# Designing a minibinder against a Nocardia alpha/beta hydrolase

An exposed strand edge poses a particular chemical problem: its backbone can hydrogen-bond to water as readily as to a partner, so a binder must also suit the side chains around it. On this alpha/beta hydrolase family protein from Nocardia, the site combines such a strand with loops and helices bearing both charged and nonpolar groups. All structures and outcomes here are computed predictions that no experiment has checked.

Target sequence, possibly one domain of the protein: MHYRVWPAGSPHTVAVLLHGLGQCSADYHRFARALNRCGITVFGIDQIGHGLSEGEWHAMAPIEDLASNASALIGLAAAEHPHLPFVLIGHSLGAGTAVVALAEEPGASARIARVVLLGTPEQVPVQGYSPPPVPTLVLHGADDRRAPIAPIRAWAGTSPTCRLIEIDDAGHDLLHEPVHRRLTREIIEFARAEDDRVPVRSRDVHRPRTVGRSAVGVPVR

Starting binder, 92 residues: SLTLIVTITRDGHVEEVQLRFDSGDDDEQALLRIFLRRFGGSRDNRRRLRLFADYLREQAERNEEDEDDDDPTIERHVFRLADGSTIDITIR

This is the structural model for those sequences.
Amino acid sequence: MHYRVWPAGSPHTVAVLLHGLGQCSADYHRFARALNRCGITVFGIDQIGHGLSEGEWHAMAPIEDLASNASALIGLAAAEHPHLPFVLIGHSLGAGTAVVALAEEPGASARIARVVLLGTPEQVPVQGYSPPPVPTLVLHGADDRRAPIAPIRAWAGTSPTCRLIEIDDAGHDLLHEPVHRRLTREIIEFARAEDDRVPVRSRDVHRPRTVGRSAVGVPVR
Amino acid sequence: SLTLIVTITRDGHVEEVQLRFDSGDDDEQALLRIFLRRFGGSRDNRRRLRLFADYLREQAERNEEDEDDDDPTIERHVFRLADGSTIDITIR
Repeated sequence: MHYRVWPAGSPHTVAVLLHGLGQCSADYHRFARALNRCGITVFGIDQIGHGLSEGEWHAMAPIEDLASNASALIGLAAAEHPHLPFVLIGHSLGAGTAVVALAEEPGASARIARVVLLGTPEQVPVQGYSPPPVPTLVLHGADDRRAPIAPIRAWAGTSPTCRLIEIDDAGHDLLHEPVHRRLTREIIEFARAEDDRVPVRSRDVHRPRTVGRSAVGVPVR
Repeated sequence: SLTLIVTITRDGHVEEVQLRFDSGDDDEQALLRIFLRRFGGSRDNRRRLRLFADYLREQAERNEEDEDDDDPTIERHVFRLADGSTIDITIR
């Protein structure tokens, strides 16, 4: 297994990043550096058969093997950062890997505080996986032709801990599309949120964590 | 050029080697020798390490062009083998 680490100088959060089919950790360098600037250390796996990892080149390995490697990486990152909160971020095949790891790998479910899913494949609901039992941000392109949004809309709606954001004029590979800057900001804000133990509803709740609400009732955000 | 800190862990034993890596072929050969001594010379391992060396060469060329040392990008690459051995490479 090969993985890449983009260390932040004084991290407050660790992200574990799972790429999709035909990608590798190197494709996420811009995203990882944006997270680094906000105090998030990033551990990016190369999936089996991708990047600098072993396996048949760009073949789809069994999802159980991908989930096992993701759980192993979470364990390695947790050994380096035993006291930091963890965010699991998955795109496409990597989103499926994240869901399976949290359902089937005890080490992963014990360690991950928040989940971000991008371009979630319909195979997740079709194979009967529930949404993750932790705060989960689901980002999905309205024009995604590889992973249709309708099954994901229905699936995310079954969980009080999921928040679905549908992205107009966007397809499957969200972090490599024109909307990538907006979505990176949404992910950073979600990863830093301190409403940790309370389930996030599907409707967006943009409450400040601080006591500094405007006393005059005029929103100054 | 890049500075590589190569940390090799096997059976609880830790070794550390520092390399300077530029766009030259000699740097690729030095890196290949380190990997082949530790993990063997399978065709797959040699191919993966050549791909990594090509990546490092590209990064070394960018650093020389930018000449920006004020905010060096630090990244690590970790190769974990089936026997639990690791090669951890810090790039500065």

Target residues are always labelled as such, and all others belong to the binder. Initially, R76, V78 and R80 in the binder's third strand pair through their backbones with target V5, Y3 and M1. Its second helix sets R48, L51 and F52 against the loop around target L52. Each candidate is compared with the parent sequence, meaning the best design so far, and only a predicted gain replaces that parent.

## Candidate 1

Problem: What does R48W+I74L+E75D+H77L do to the starting design?

Solution: It brings a large predicted loss. In the parent sequence, R48 hydrogen-bonds to the backbone of target L52, I74 rests on target P7, E75 pairs with target R4, and H77 hydrogen-bonds to target H2. The candidate cannot be placed reliably on the target, so its contacts offer no explanation.

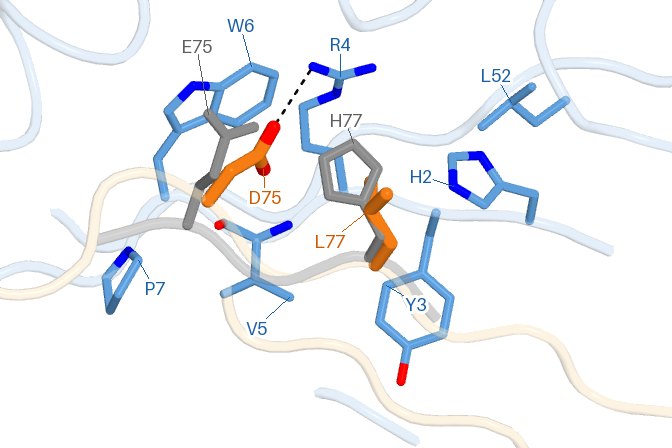
H77L and E75D near target H2, R4 and W6, with old side chains gray, new ones orange and target residues blue. These views use one predicted model apiece and draw its polar contacts as dashes; the text counts only contacts that most of the models share.

## Candidate 2

Problem: How does L51R+I74E+E75H+V78L fare?

Solution: The predicted loss is large. R51 leaves target L52 for target G51 and W57, E74 only grazes target P7, and H75 touches target R4 without the former salt bridge. L78 keeps the strand pairing and adds target V5. Putting charges at two nonpolar contacts may outweigh that addition.

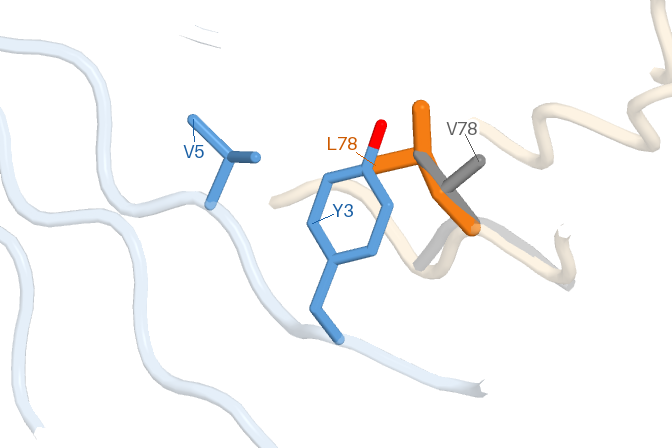
V78L beside target Y3 and V5.

## Candidate 3

Problem: R48H+H77Y+F79T alters both helix and strand. What follows?

Solution: A large predicted loss follows, with no dependable bound arrangement. The original residues all contact target H2 or L52, and F79 spans both. Disturbing this junction is a plausible cause, though no substitution is isolated.

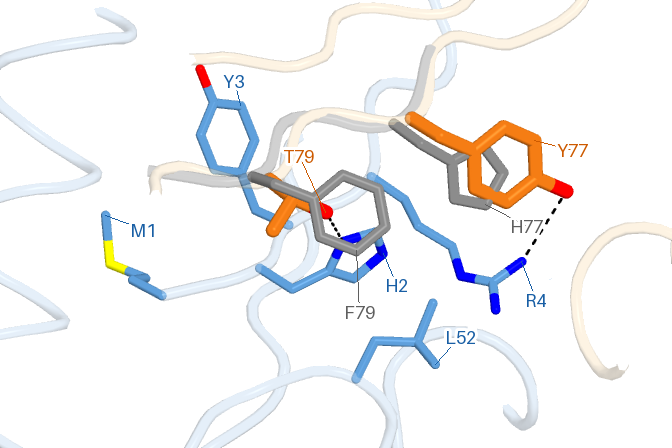
H77Y and F79T with target H2, R4 and L52.

## Candidate 4

Problem: Does D44K+L51S+E75V+R76V help or hurt?

Solution: The result is a large predicted loss. On the helix, K44 gains a salt bridge to target E56, while S51 scarcely reaches target L52. The valines give up salt bridges to target R4 and E80, and V76 retains only its backbone pairing with target V5. The new charge pair apparently cannot compensate.

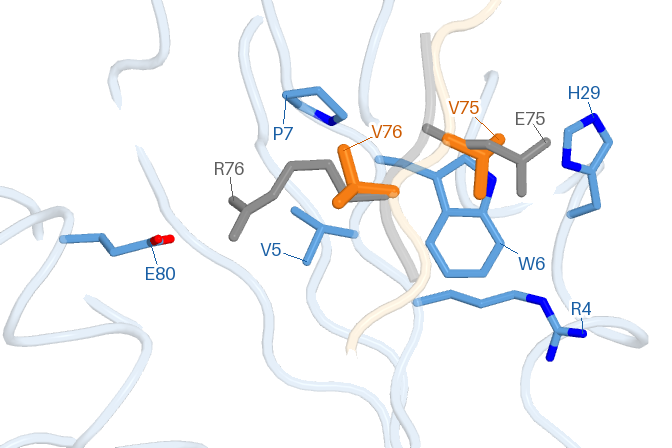
R76V and E75V among target R4, V5, W6 and E80.

## Candidate 5

Problem: What is the effect of D44R+R48I+V78K?

Solution: A large loss is predicted, and the binder's placement becomes uncertain. Isoleucine cannot reproduce the side-chain hydrogen bond of R48, and lysine puts a charge where V78 lay against target Y3. Either could contribute.

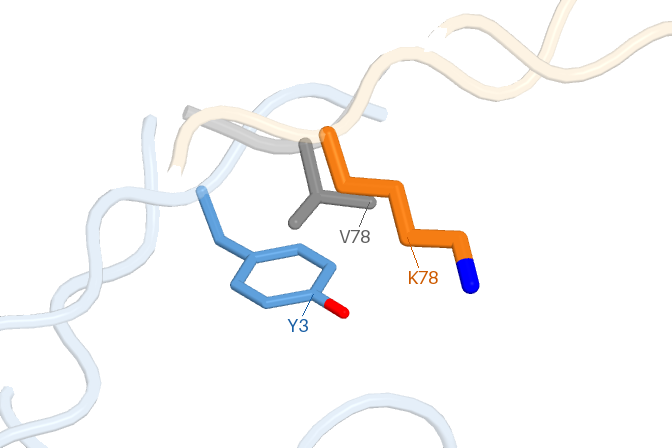
V78K next to target Y3.

## Candidate 6

Problem: How does R48Y+V78Q+F79V+R80D compare with the parent sequence?

Solution: It shows a large predicted loss and yields no trustworthy complex. Besides replacing R48, it makes the strand more polar where V78 and R80 met target Y3 and L76, and removes the F79 ring. Poorer nonpolar packing is one possible explanation.

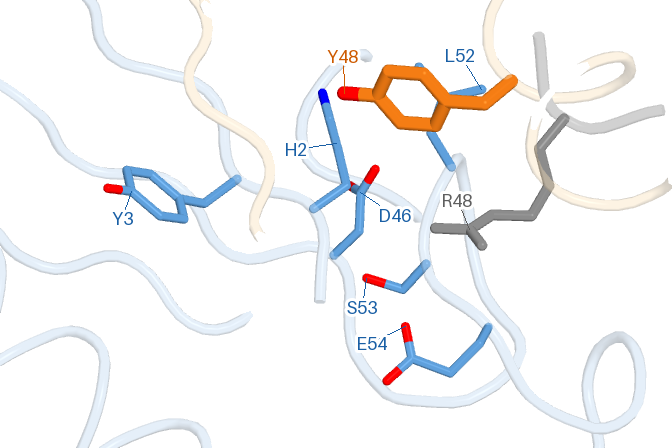
R48Y, laid onto the earlier design's pose, near target L52, S53 and E54.

## Candidate 7

Problem: What comes of N63S+T73K+R80I, spread across helix, loop and strand?

Solution: This is a predicted gain. T73 only brushed target R33, whereas the longer K73 lies against it. I80 keeps the backbone pairing with target M1 and packs against target Y3 instead of target L76. Position 63 makes no lasting contact either way. Better packing may be responsible, but the credit cannot be divided. All three substitutions enter the parent sequence.

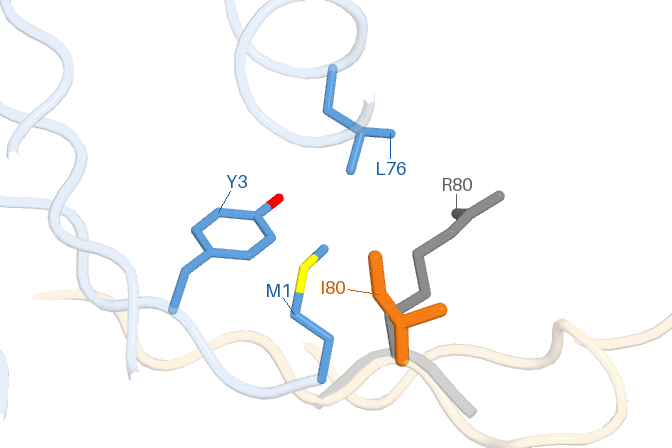
R80I with target M1, Y3 and L76.

## Candidate 8

Problem: How does the new parent sequence respond to D44Q+F52V+R76F+V78Y?

Solution: It suffers a large predicted loss. The small V52 nearly loses target L52, and F76 meets target P7 but forfeits the salt bridge to target E80. Y78 adds contact with target V5, yet the binder shifts and R48 stops packing against target L52 and S53. Bulkier strand residues and a trimmed helix may fit poorly together.

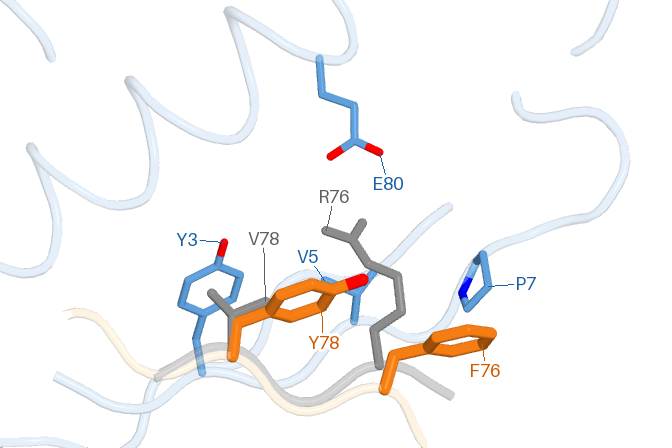
R76F and V78Y alongside target Y3, V5, P7 and E80.

## Candidate 9

Problem: What happens with R48V+K73E+E75D+F79I?

Solution: The candidate incurs a large predicted loss. V48 loses the hydrogen bond to target L52, I79 no longer reaches that leucine, and E73 hardly meets target R33. D75 preserves the salt bridge with target R4, but the binder shifts, perhaps because its hold on the target loop is reduced.

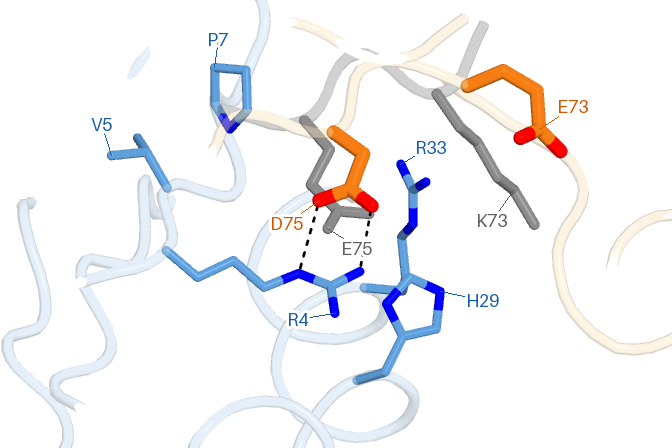
E75D and K73E near target R4, H29 and R33.

## Candidate 10

Problem: Where does R48A+K73E+F79T+I80L leave the design?

Solution: It ends in a large predicted loss. E73 forms a salt bridge with target R33, and T79 hydrogen-bonds to target H2 as H77 ceases to. However, A48 and T79 surrender packing against target L52, and L80 leaves target Y3. New polar pairs seem insufficient to replace those contacts.

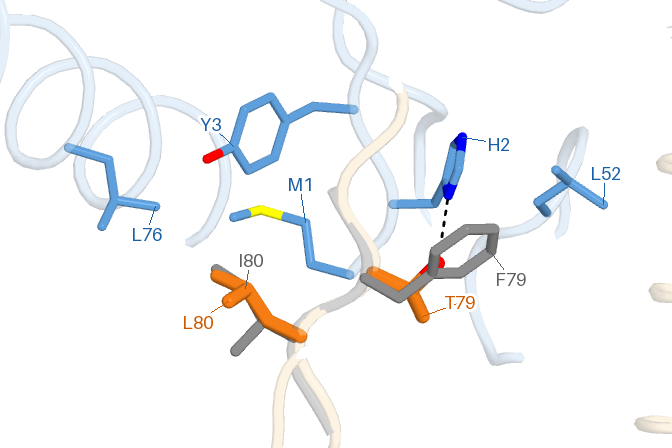
I80L and F79T beside target M1, H2, Y3 and L52.

## Candidate 11

Problem: What does R48N+Y55A+I74L change?

Solution: The change is a large predicted loss. L74 retains the contacts with target P7 and R33, and Y55 was only skimming target R4. The short N48, however, gives up the hydrogen bond and packing along target L52, S53 and E54, while R47 leaves target W57. This points toward position 48 without proving it responsible.

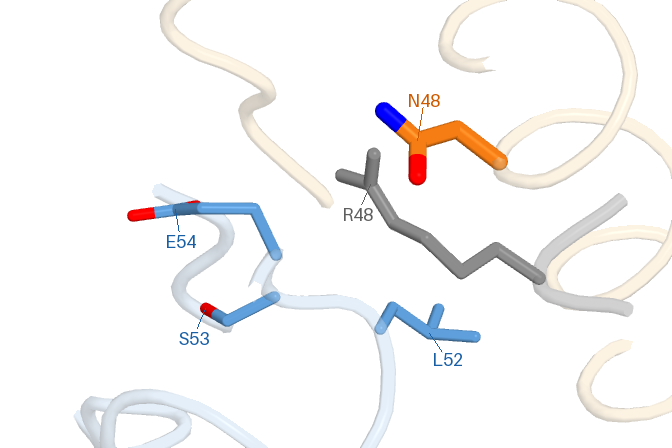
R48N facing target L52, S53 and E54.

## Candidate 12

Problem: N45A+Y55E+Q59K is confined to the second helix. What results?

Solution: The prediction is essentially unchanged. E55 turns a marginal contact with target R4 into a salt bridge, but K59 brings a positive charge near the same arginine, so the effects may cancel. Position 45 stays out of steady contact. The parent sequence is retained.

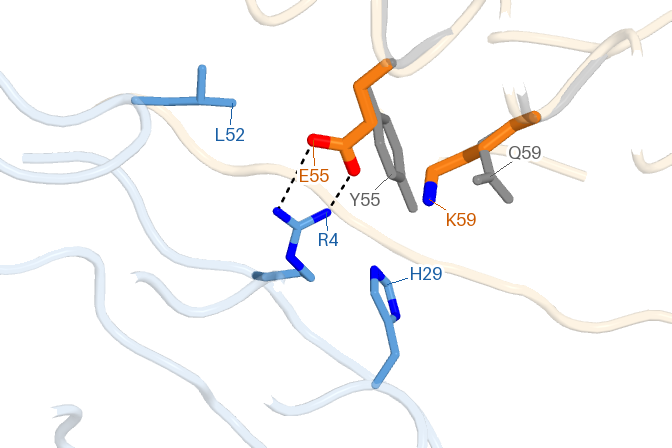
Y55E and Q59K with target R4, H29 and L52.

## Candidate 13

Problem: How well does R48Y+F52L+K73E+R76S serve?

Solution: It produces a large predicted loss. Y48 still covers the target loop, now hydrogen-bonding to the backbone of target E54. But the binder's new L52 hardly reaches target L52, and S76 lacks the salt bridge to target E80. Coverage from position 48 alone appears insufficient.

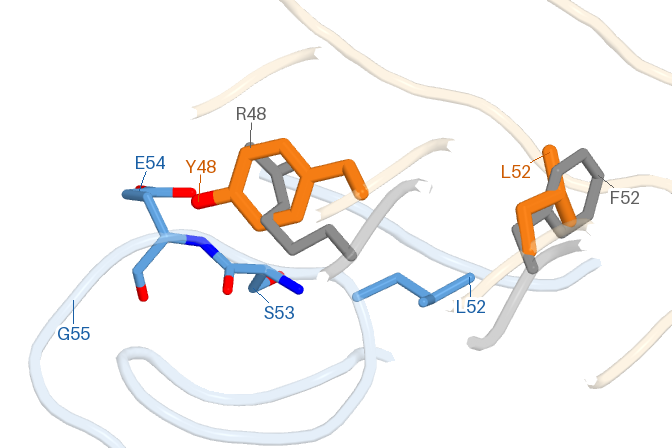
R48Y and F52L by target L52, S53, E54 and G55.

## Candidate 14

Problem: What should be expected from R48L+I74Y+I80F?

Solution: Here the predicted loss is large. L48 makes no sustained target contact, and Y74 keeps target P7 but drops the backbone hydrogen bond to target R33. F80 moves from target Y3 to target M1 and L76, and the binder shifts. Larger rings apparently do not offset the missing hydrogen bonds.

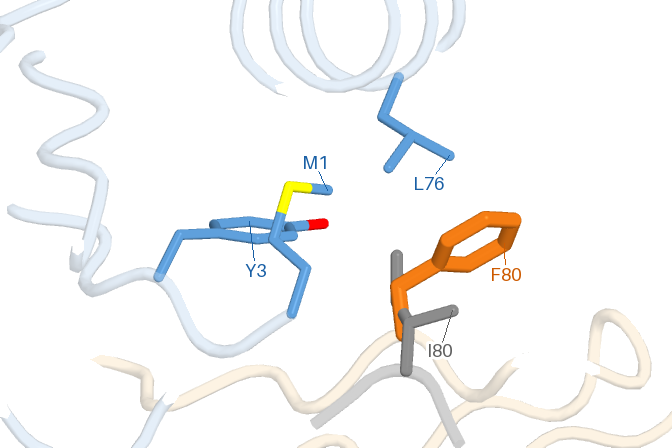
I80F among target M1, Y3 and L76.

## Candidate 15

Problem: Which way does F52Q+E75D+F79N+I80R move the design?

Solution: It moves to a large predicted loss, with no reliable binding geometry. Polar side chains replace F52, F79 and I80, which together covered target L52, H2 and Y3. Arginine was accommodated at position 80 in the starting design, so losing both phenylalanines is a likelier cause.

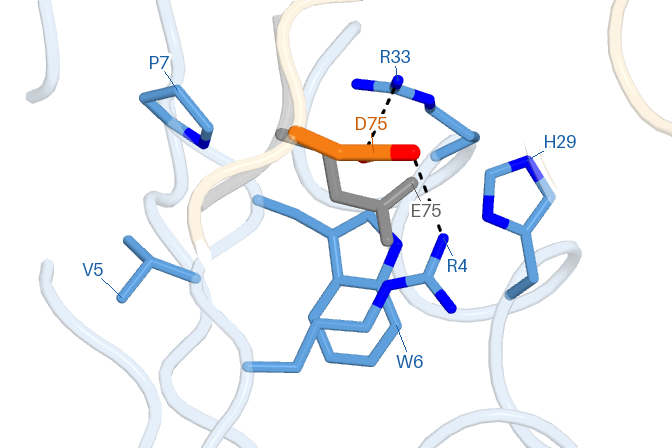
E75D near target R4, W6 and H29.

## Candidate 16

Problem: How does K73Y+I74F+F79S, in the loop and third strand, turn out?

Solution: A large predicted loss results. Y73 adds contact with target H29, but F74 loses the backbone hydrogen bond to target R33. S79 trades packing against target H2 and L52 for a hydrogen bond to that histidine. Elsewhere, D71 gains a salt bridge to target R33 while E75 loses its own to target R4. These mixed changes single out no cause.

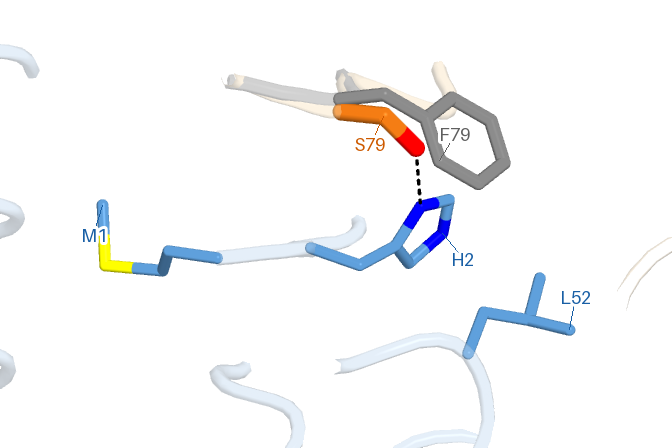
F79S with target M1, H2 and L52.

## Candidate 17

Problem: What is the outcome of Q59Y+P72G+E75L+F79I?

Solution: The combination gives a predicted gain. L75 exchanges the salt bridge with target R4 for packing against target W6, whose indole ring suits a nonpolar neighbour. D70 now engages target H29 and R33, possibly because G72 frees the loop. Y59 only grazes target H29, and I79 keeps target H2 but not target L52. Some packing by R47, R48 and I80 also disappears, so the new contacts presumably outweigh these costs. All four substitutions are kept.

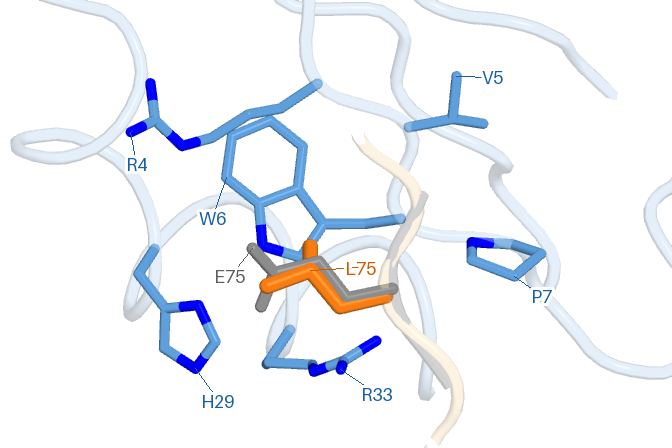
E75L beside target R4, W6, H29 and R33.

## What this target wants from a binder

The best design is candidate 17, carrying Q59Y+N63S+P72G+T73K+E75L+F79I+R80I. It is a predicted gain over the start, with a confidently modelled interface.

Final sequence: SLTLIVTITRDGHVEEVQLRFDSGDDDEQALLRIFLRRFGGSRDNRRRLRLFADYLREYAERSEEDEDDDDGKILRHVIILADGSTIDITIR

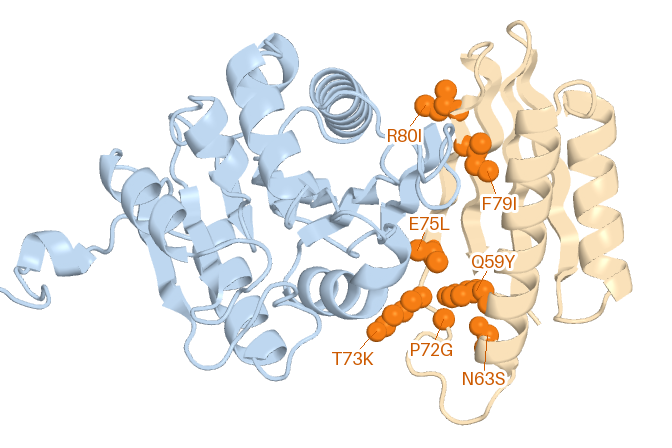
The whole final complex, with the target pale blue, the binder pale orange and side chains that differ from the start as orange spheres.

The predictions favor a strand whose positions 76, 78 and 80 pair with the backbone of target V5, Y3 and M1. Along it, they favor arginine at 76 to reach target E80, histidine at 77 to hydrogen-bond to target H2, and compact valine at 78 against target Y3. Nonpolar side chains suit 75, 79 and 80, and the salt bridge from 75 to target R4 appears dispensable.

On the helix, the preferred residues are R48, a long hydrogen-bond donor to the backbone of target L52, and F52, an aromatic partner for that leucine, with Y55 resting on target R4. In the loop, acidic D70 complements target H29 and R33, K73 lies along target R33 despite the like charge of nearby target R37, and I74 covers target P7.

The predictions discourage replacing R48, F52, R76, H77 or V78, or putting a small polar residue at 79. Every such candidate shows a large predicted loss, although each carries other substitutions too. Context matters: F79I appears in both a predicted loss and a predicted gain, and a new salt bridge is no assurance of improvement when existing packing is given up.